The target is subunit 2 of the eukaryotic H/ACA ribonucleoprotein complex, an assembly that converts uridine in RNA to pseudouridine.

Target sequence: MKINEPNPKAYPLAPKELETELYNLIQAAIKQGQIRRGANEAAKALNKGRAEIIVLAADTEPIEIVLHLPLLCEDKNIPFVFVNSRSALGRACGVTRSVIALAITTDDRSPLEKQILKIRDAIEQIPI

Its binding site is largely helical, and a 70-residue minibinder covers it with its first two helices.

Starting binder sequence: SEAEEAERFARKLIPIGDRLVELMEQGEVTREFVRAVRATAAMLRGLGADRDAERILERFRRVLEAVAAQ

Backbone model:
């Protein structure tokens, strides 16, 4: 039985330690109102210059429904990363349904600023 | 140049849009597909790839019409 066979188009994939940190950040960001769930909402956050990090689910089927987001992130110079499971991403967001994409958004006075910067740096350091 | 960068970006987007519509033609018409196609086409128009956006949207429209006729 296959375990964690990621889609090759789901790059970069967060290492497990970063994935755990991302889930913790997502849970904290919900409490601060700094989350936009969904691929459409993530694209809107990117276009409005409000996105700090984009998180995508590598098991999105078909993956093509989210692939415009990495391209948009590259255009806007916003870090993005894939996590393994849309179910886990949904649970991190506190919803029962799967979440295929989300944006962690900026807030000038948020207590999350240092955590966001740490995770942005970690994403940028994922080996090519 | 900015025009060369836009063209390279558009070349990456076009196959994504085409693949999405191909999947919809095979019967996978969901809100996620509709939103992804519209977003991709809008990005192509913003990049100056209007002919490709129009081609993708025309094919997309035909899928929606076929589904509505069922």
């Amino acid at each position: 039985m296959k375990i964690n066979e990621p889609n090759p188009k789901a790059y970069p994939l967060a290492p497990k330690e970063l994935e755990t940190e991302l889930y913790n950040l997502i849970q904290a960001a919900i409490k601060q109102g700094q989350i936009r769930r969904g691929a459409n909402e993530a694209a809107k956050a990117l276009n409005k210059g409000r996105a700090e990090i984009i998180v995508l689910a590598a098991d999105t089927e078909p993956i093509e429904i989210v692939l415009h987001l990495p391209l948009l992130c590259e255009d806007k110079n916003i870090p993005f990363v894939f996590v393994n499971s849309r179910s886990a991403l949904g649970r991190a967001c506190g919803v029962t349904r799967s979440v295929i994409a989300l944006a962690i958004t900026t807030d000038d006075r948020s207590p999350l600023e240092k955590q966001i910067l740490k995770i942005r740096d970690a994403i940028e350091q994922i080996p090519i | 140049s900015e025009a060369e960068e836009a063209e390279r970006f558009a070349r990456k987007l076009i196959p994504i849009g085409d693949r999405l519509v191909e999947l919809m033609e095979q019967g996978e018409v969901t809100r996620e597909f509709v939103r992804a196609v519209r977003a991709t086409a809008a990005m192509l128009r913003g990049l100056g790839a209007d002919r490709d956006a129009e081609r993708i949207l025309e094919r997309f429209r035909r899928v929606l019409e076929a589904v509505a006729a069922q």

The site runs from target loop residue P62 along a helical stretch, where nonpolar I65, L67, L71 and L72 lie among E64, H68 and D75. All structures and binding outcomes described here come from computation, and none has been measured in an experiment.

## Variant 1: E5K

E5K is predicted to leave binding essentially unchanged. Neither glutamate nor lysine at this position in binder helix 1 keeps a steady contact with the target, which probably explains why the charge can be reversed. The starting design remains the current lead.

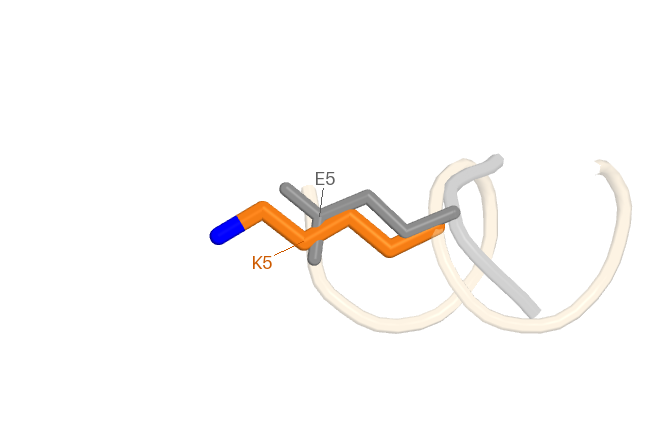
E5K, with the old side chain in gray and the new one in orange; target residues, blue in close-ups, are too distant to appear here. In every panel, a dashed line is a polar contact in that particular model; the description keeps to bonds found in a majority of the models.

## Variant 2: L13E

With L13E, the binder is predicted to bind more weakly, so leucine stays. It extends from helix 1 onto target H68 and L71, whereas the glutamate variant cannot be placed reliably on the target. The likely cost is burying a charge where a nonpolar side chain used to fit.

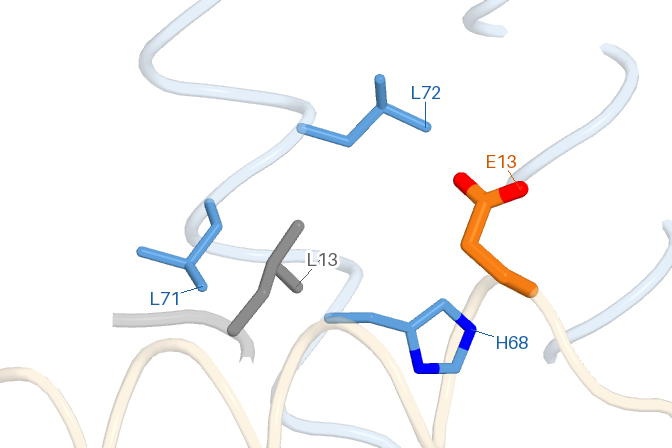
L13E overlaid on the current lead's pose, with target H68, L71 and L72.

## Variant 3: E32R

The predicted effect of E32R is negative, and it is dropped. Binder E32, in helix 2, rests against target I65, but with arginine the arrangement of the complex becomes uncertain. Either the reversed charge or the longer side chain could be responsible.

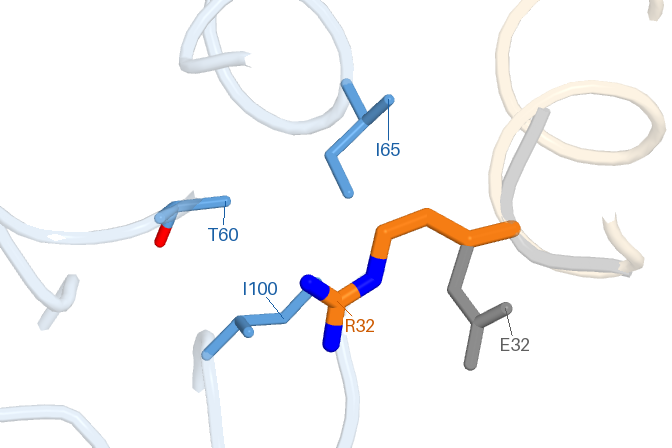
E32R superimposed on the current lead's pose, beside target T60, I65 and I100.

## Variant 4: R35N

The R35N variant is predicted to bind more tightly and becomes the current lead. Arginine at this helix 2 position only grazes target N40, while asparagine settles against it. A short, neutral amide may suit the target's own amide better than a long, flexible, charged side chain does.

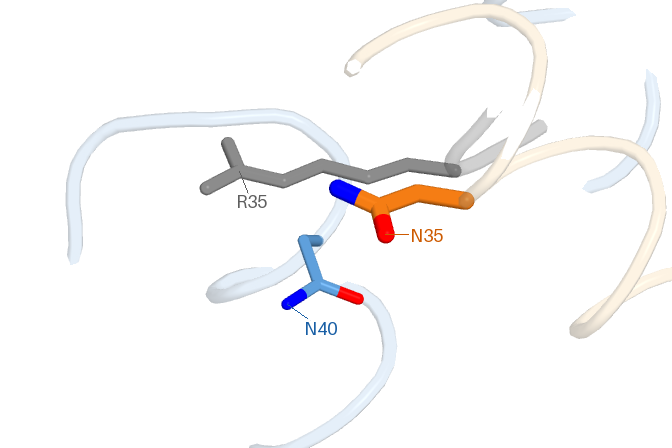
R35N beside target N40.

## Variant 5: F33W

Predicted affinity is lower with F33W, which is not kept. Both phenylalanine and tryptophan reach from helix 2 to target P62 and I65, so the contacts alone do not explain the loss. The larger indole ring may be harder to accommodate where the target's loop meets its helix.

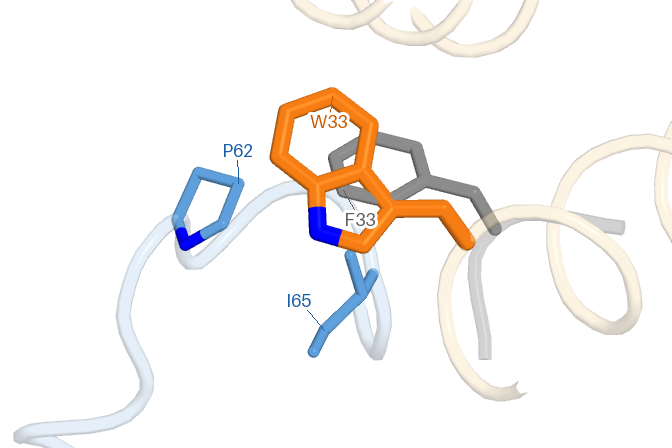
F33W with target P62 and I65.

## Variant 6: L20K

L20K is predicted to be very harmful and is discarded. Binder L20, in helix 1, lies against target E64 and I65, and the lysine variant has no dependable binding geometry. Although lysine might seem a natural partner for E64, this position appears to need nonpolar packing more than an opposite charge.

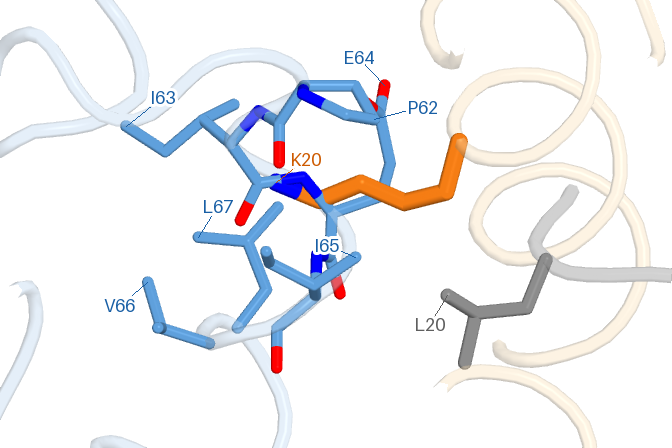
L20K laid onto the current lead's pose, with target P62, I63, E64, I65, V66 and L67.

## Variant 7: I16Y

The I16Y variant is predicted to bind much more weakly, so isoleucine is retained. In the current lead, this helix 1 residue makes a hydrophobic contact with target L67. Tyrosine leaves the binder's placement unresolved, perhaps because its long, rigid ring and hydroxyl do not fit a space suited to a compact aliphatic group.

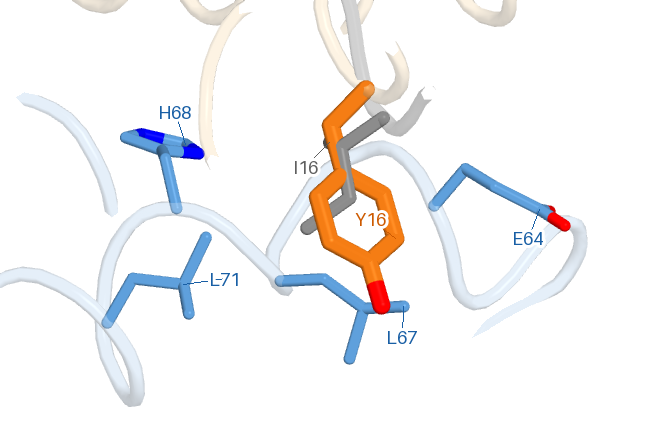
I16Y among target E64, L67, H68 and L71.

## Variant 8: M43N

M43N has a strongly negative predicted effect and is set aside. Methionine in helix 2 spans target H68, L71 and L72, while the asparagine variant yields no trustworthy model of the complex. A short, polar side chain probably cannot replace methionine's flexible cover over the two leucines.

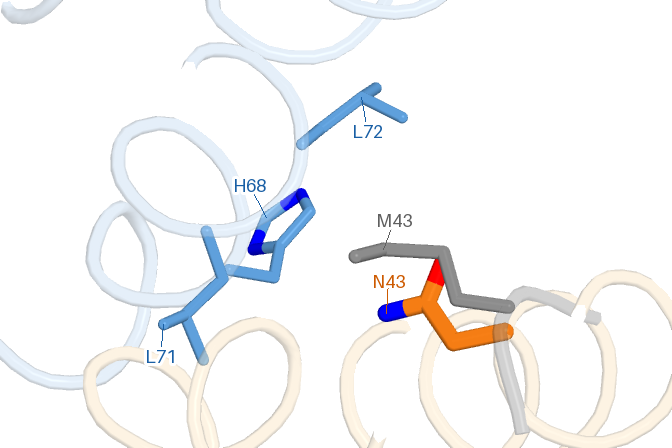
M43N placed on the current lead's pose, facing target H68, L71 and L72.

## Variant 9: A39T

A39T is predicted to be harmless but brings no gain, and the current lead stands. Alanine in helix 2 only brushes target H68. Threonine makes fuller contact, but binder M43 loses its own contact with that histidine, so the two changes may cancel.

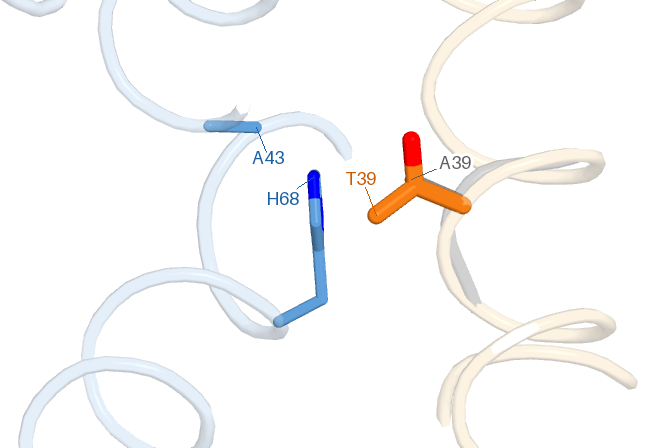
A39T near target A43 and H68.

## Variant 10: E32Y

E32Y lowers predicted affinity and is not carried forward. Tyrosine preserves glutamate's contact with target I65 and also reaches target I100. Touching more of the target is not enough here, possibly because the lost carboxylate matters more than the added packing.

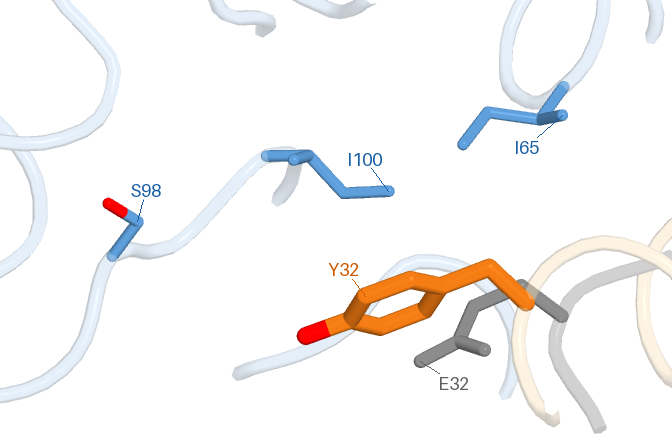
E32Y with target I65, S98 and I100.

## Variant 11: F33I

With F33I, the binder is predicted to bind much more tightly, and the mutation joins R35N in the current lead. Phenylalanine contacts target P62 and I65, whereas isoleucine keeps only P62, so the contacts do not account for the gain. Taken with the tryptophan result, it suggests that this spot is crowded and a smaller hydrophobic side chain lets helix 2 sit more comfortably.

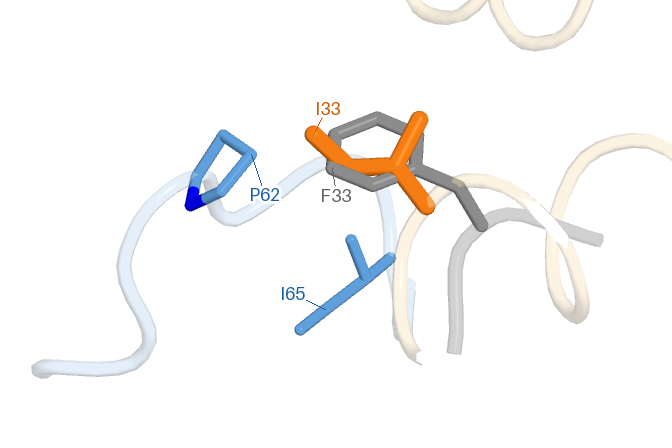
F33I next to target P62 and I65.

## Variant 12: L20H

Predicted affinity is far lower with L20H, so leucine stays. Its packing against target E64 and I65 gives way to a complex with no well-defined arrangement. Histidine and lysine differ in shape but are both more polar than leucine, which points to a need for hydrophobic character here.

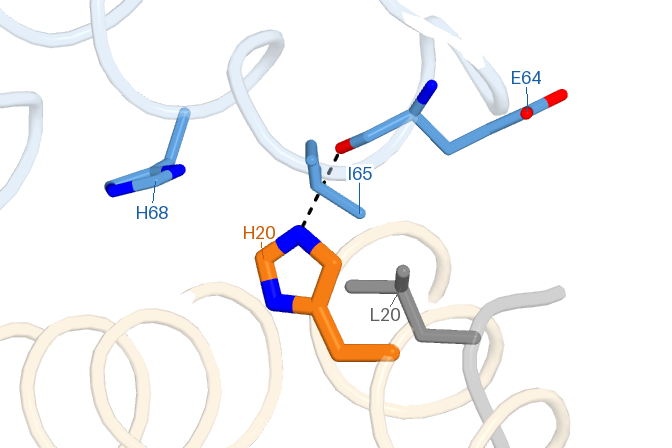
L20H with target E64, I65 and H68.

## Variant 13: E32L

E32L is predicted to be harmful and is left out. Like tyrosine, leucine adds target I100 to the existing contact with I65. Since an aliphatic group fares much as an aromatic one does, losing the acid is a plausible common cause.

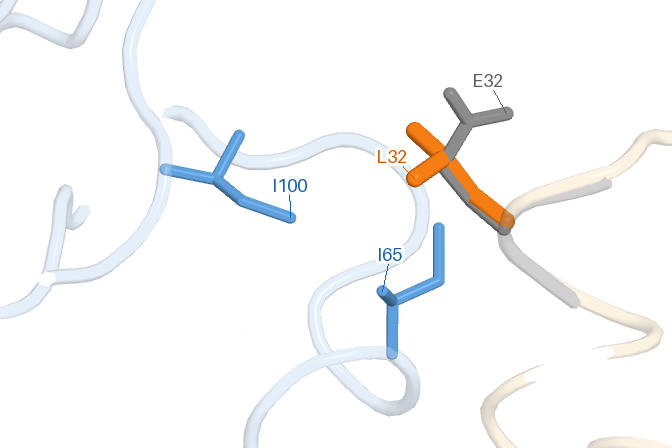
E32L beside target I65 and I100.

## Variant 14: E28L

The predicted effect of E28L is neutral, and the current lead is unchanged. Glutamate in this binder loop just skims target P62, and leucine lies more fully against it. A contact made from a loop at the edge of the site may simply contribute little.

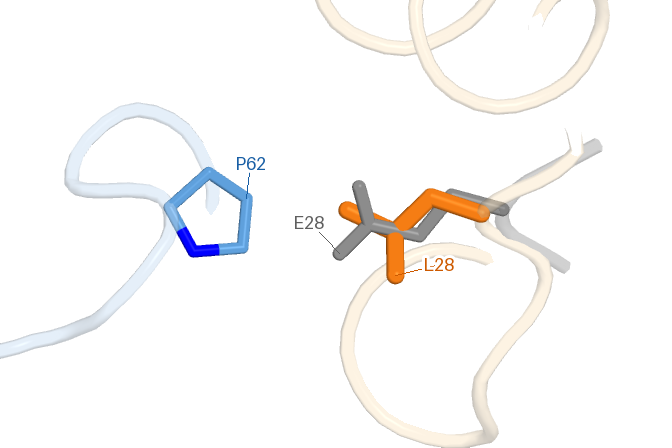
E28L near target P62.

## Variant 15: V34I

V34I leaves predicted affinity about where it was and is not adopted. Although the residue lies between two interface positions in helix 2, neither valine nor isoleucine consistently meets the target. The extra carbon presumably has nothing to offer the interface.

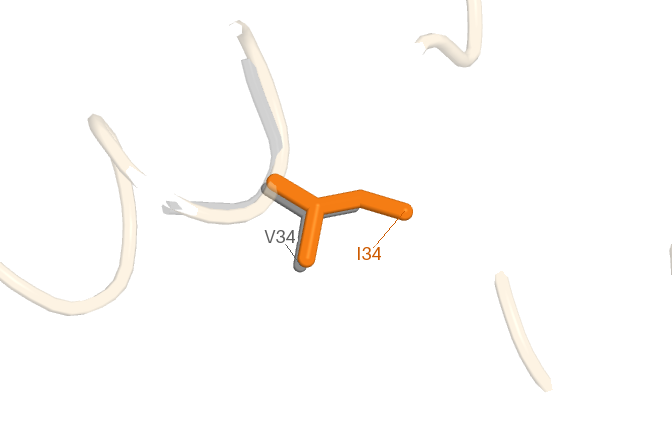
V34I, with no target residue near enough to be drawn.

## Variant 16: E32V

The E32V variant is predicted to bind far more weakly and is rejected. Valine touches target I65 just as glutamate does, leaving the loss unexplained by contacts. Besides removing the charge, valine branches at its beta carbon, which tends to be unfavorable in a helix and may add to the penalty.

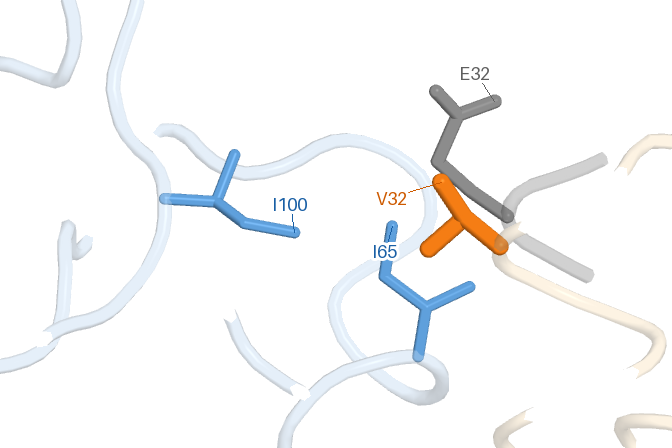
E32V with target I65 and I100.

## Variant 17: E32I

E32I is predicted to be very harmful, so glutamate remains. The current lead holds this residue against target I65, but the isoleucine variant finds no reliable placement. Isoleucine fares worse than its isomer leucine and resembles valine in outcome, supporting the idea that beta branching carries an extra cost here.

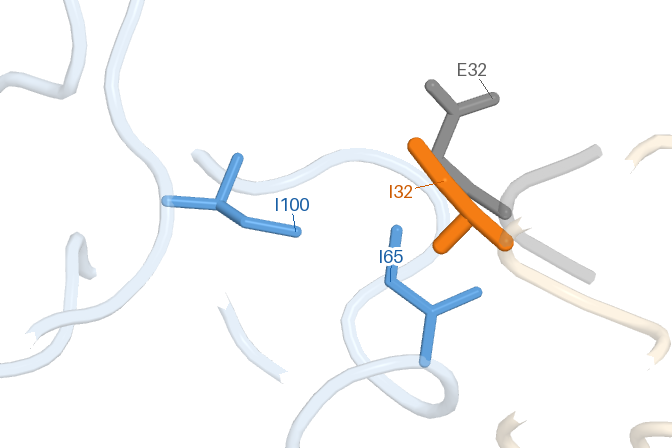
E32I alongside target I65 and I100.

## Variant 18: F9I

F9I is predicted to be helpful and enters the current lead. Isoleucine in helix 1 keeps phenylalanine's contacts with target L71 and D75, and the gains appear elsewhere. Binder R8 forms a salt bridge with target E74, binder A39 closes onto target H68, and binder M43 picks up target L71, a contact missing in the preceding lead. Removing the bulky ring may let both helices settle closer to the target.

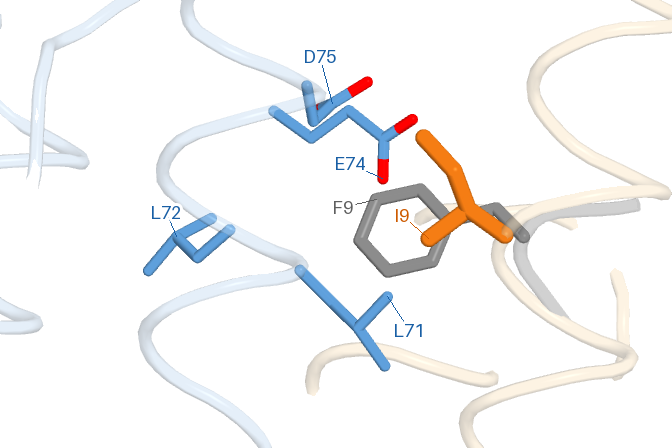
F9I with target L71, L72, E74 and D75.

## Variant 19: E32D

E32D makes no appreciable difference to predicted binding, and the current lead keeps glutamate. Aspartate maintains the contact with target I65 despite being shorter. It is the only tolerated replacement tried here, suggesting that negative charge matters more than reach, although no salt bridge is seen to explain why.

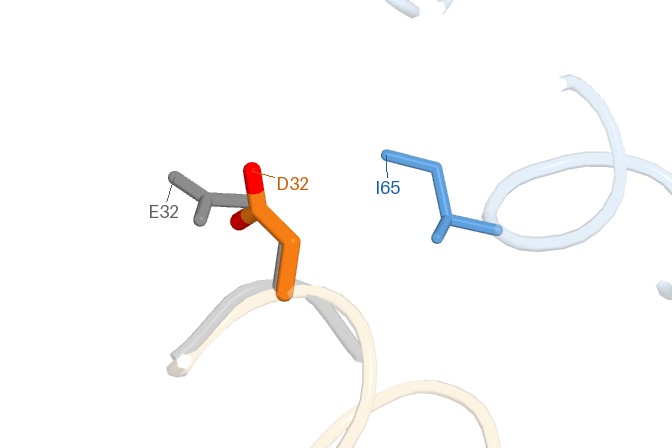
E32D beside target I65.

## The best design and what the target favors

The best design overall is R35N + F33I + F9I, which is predicted to bind much more tightly than the start and has a confidently modelled interface.

Final binder sequence: SEAEEAERIARKLIPIGDRLVELMEQGEVTREIVNAVRATAAMLRGLGADRDAERILERFRRVLEAVAAQ

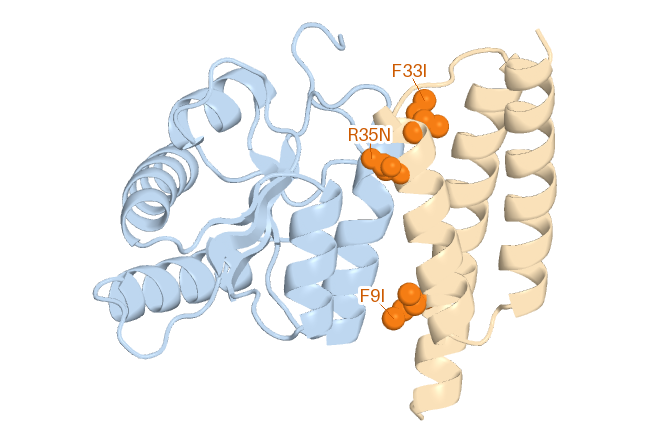
The whole final complex, with the target in pale blue, the binder in pale orange and the side chains changed from the start as orange spheres.

The predictions favor a largely aliphatic binder face: L13 against target H68 and L71, I16 against L67, L20 against E64 and I65, and M43 across H68, L71 and L72. Every charged or more polar replacement tried at these positions lowers predicted affinity. Binder K12, R19, L23 and A36 also line the interface, but their preferences are untested.

Around that core, the predictions prefer compact isoleucine to an aromatic ring at binder positions 9 and 33, and asparagine to arginine at 35, opposite target N40. At binder position 32 they favor an acid and argue against arginine, tyrosine, leucine and especially the beta-branched valine and isoleucine. They also discourage adding bulk merely to touch more of the target, since extra contact at binder positions 28, 32 and 39 brings no predicted gain.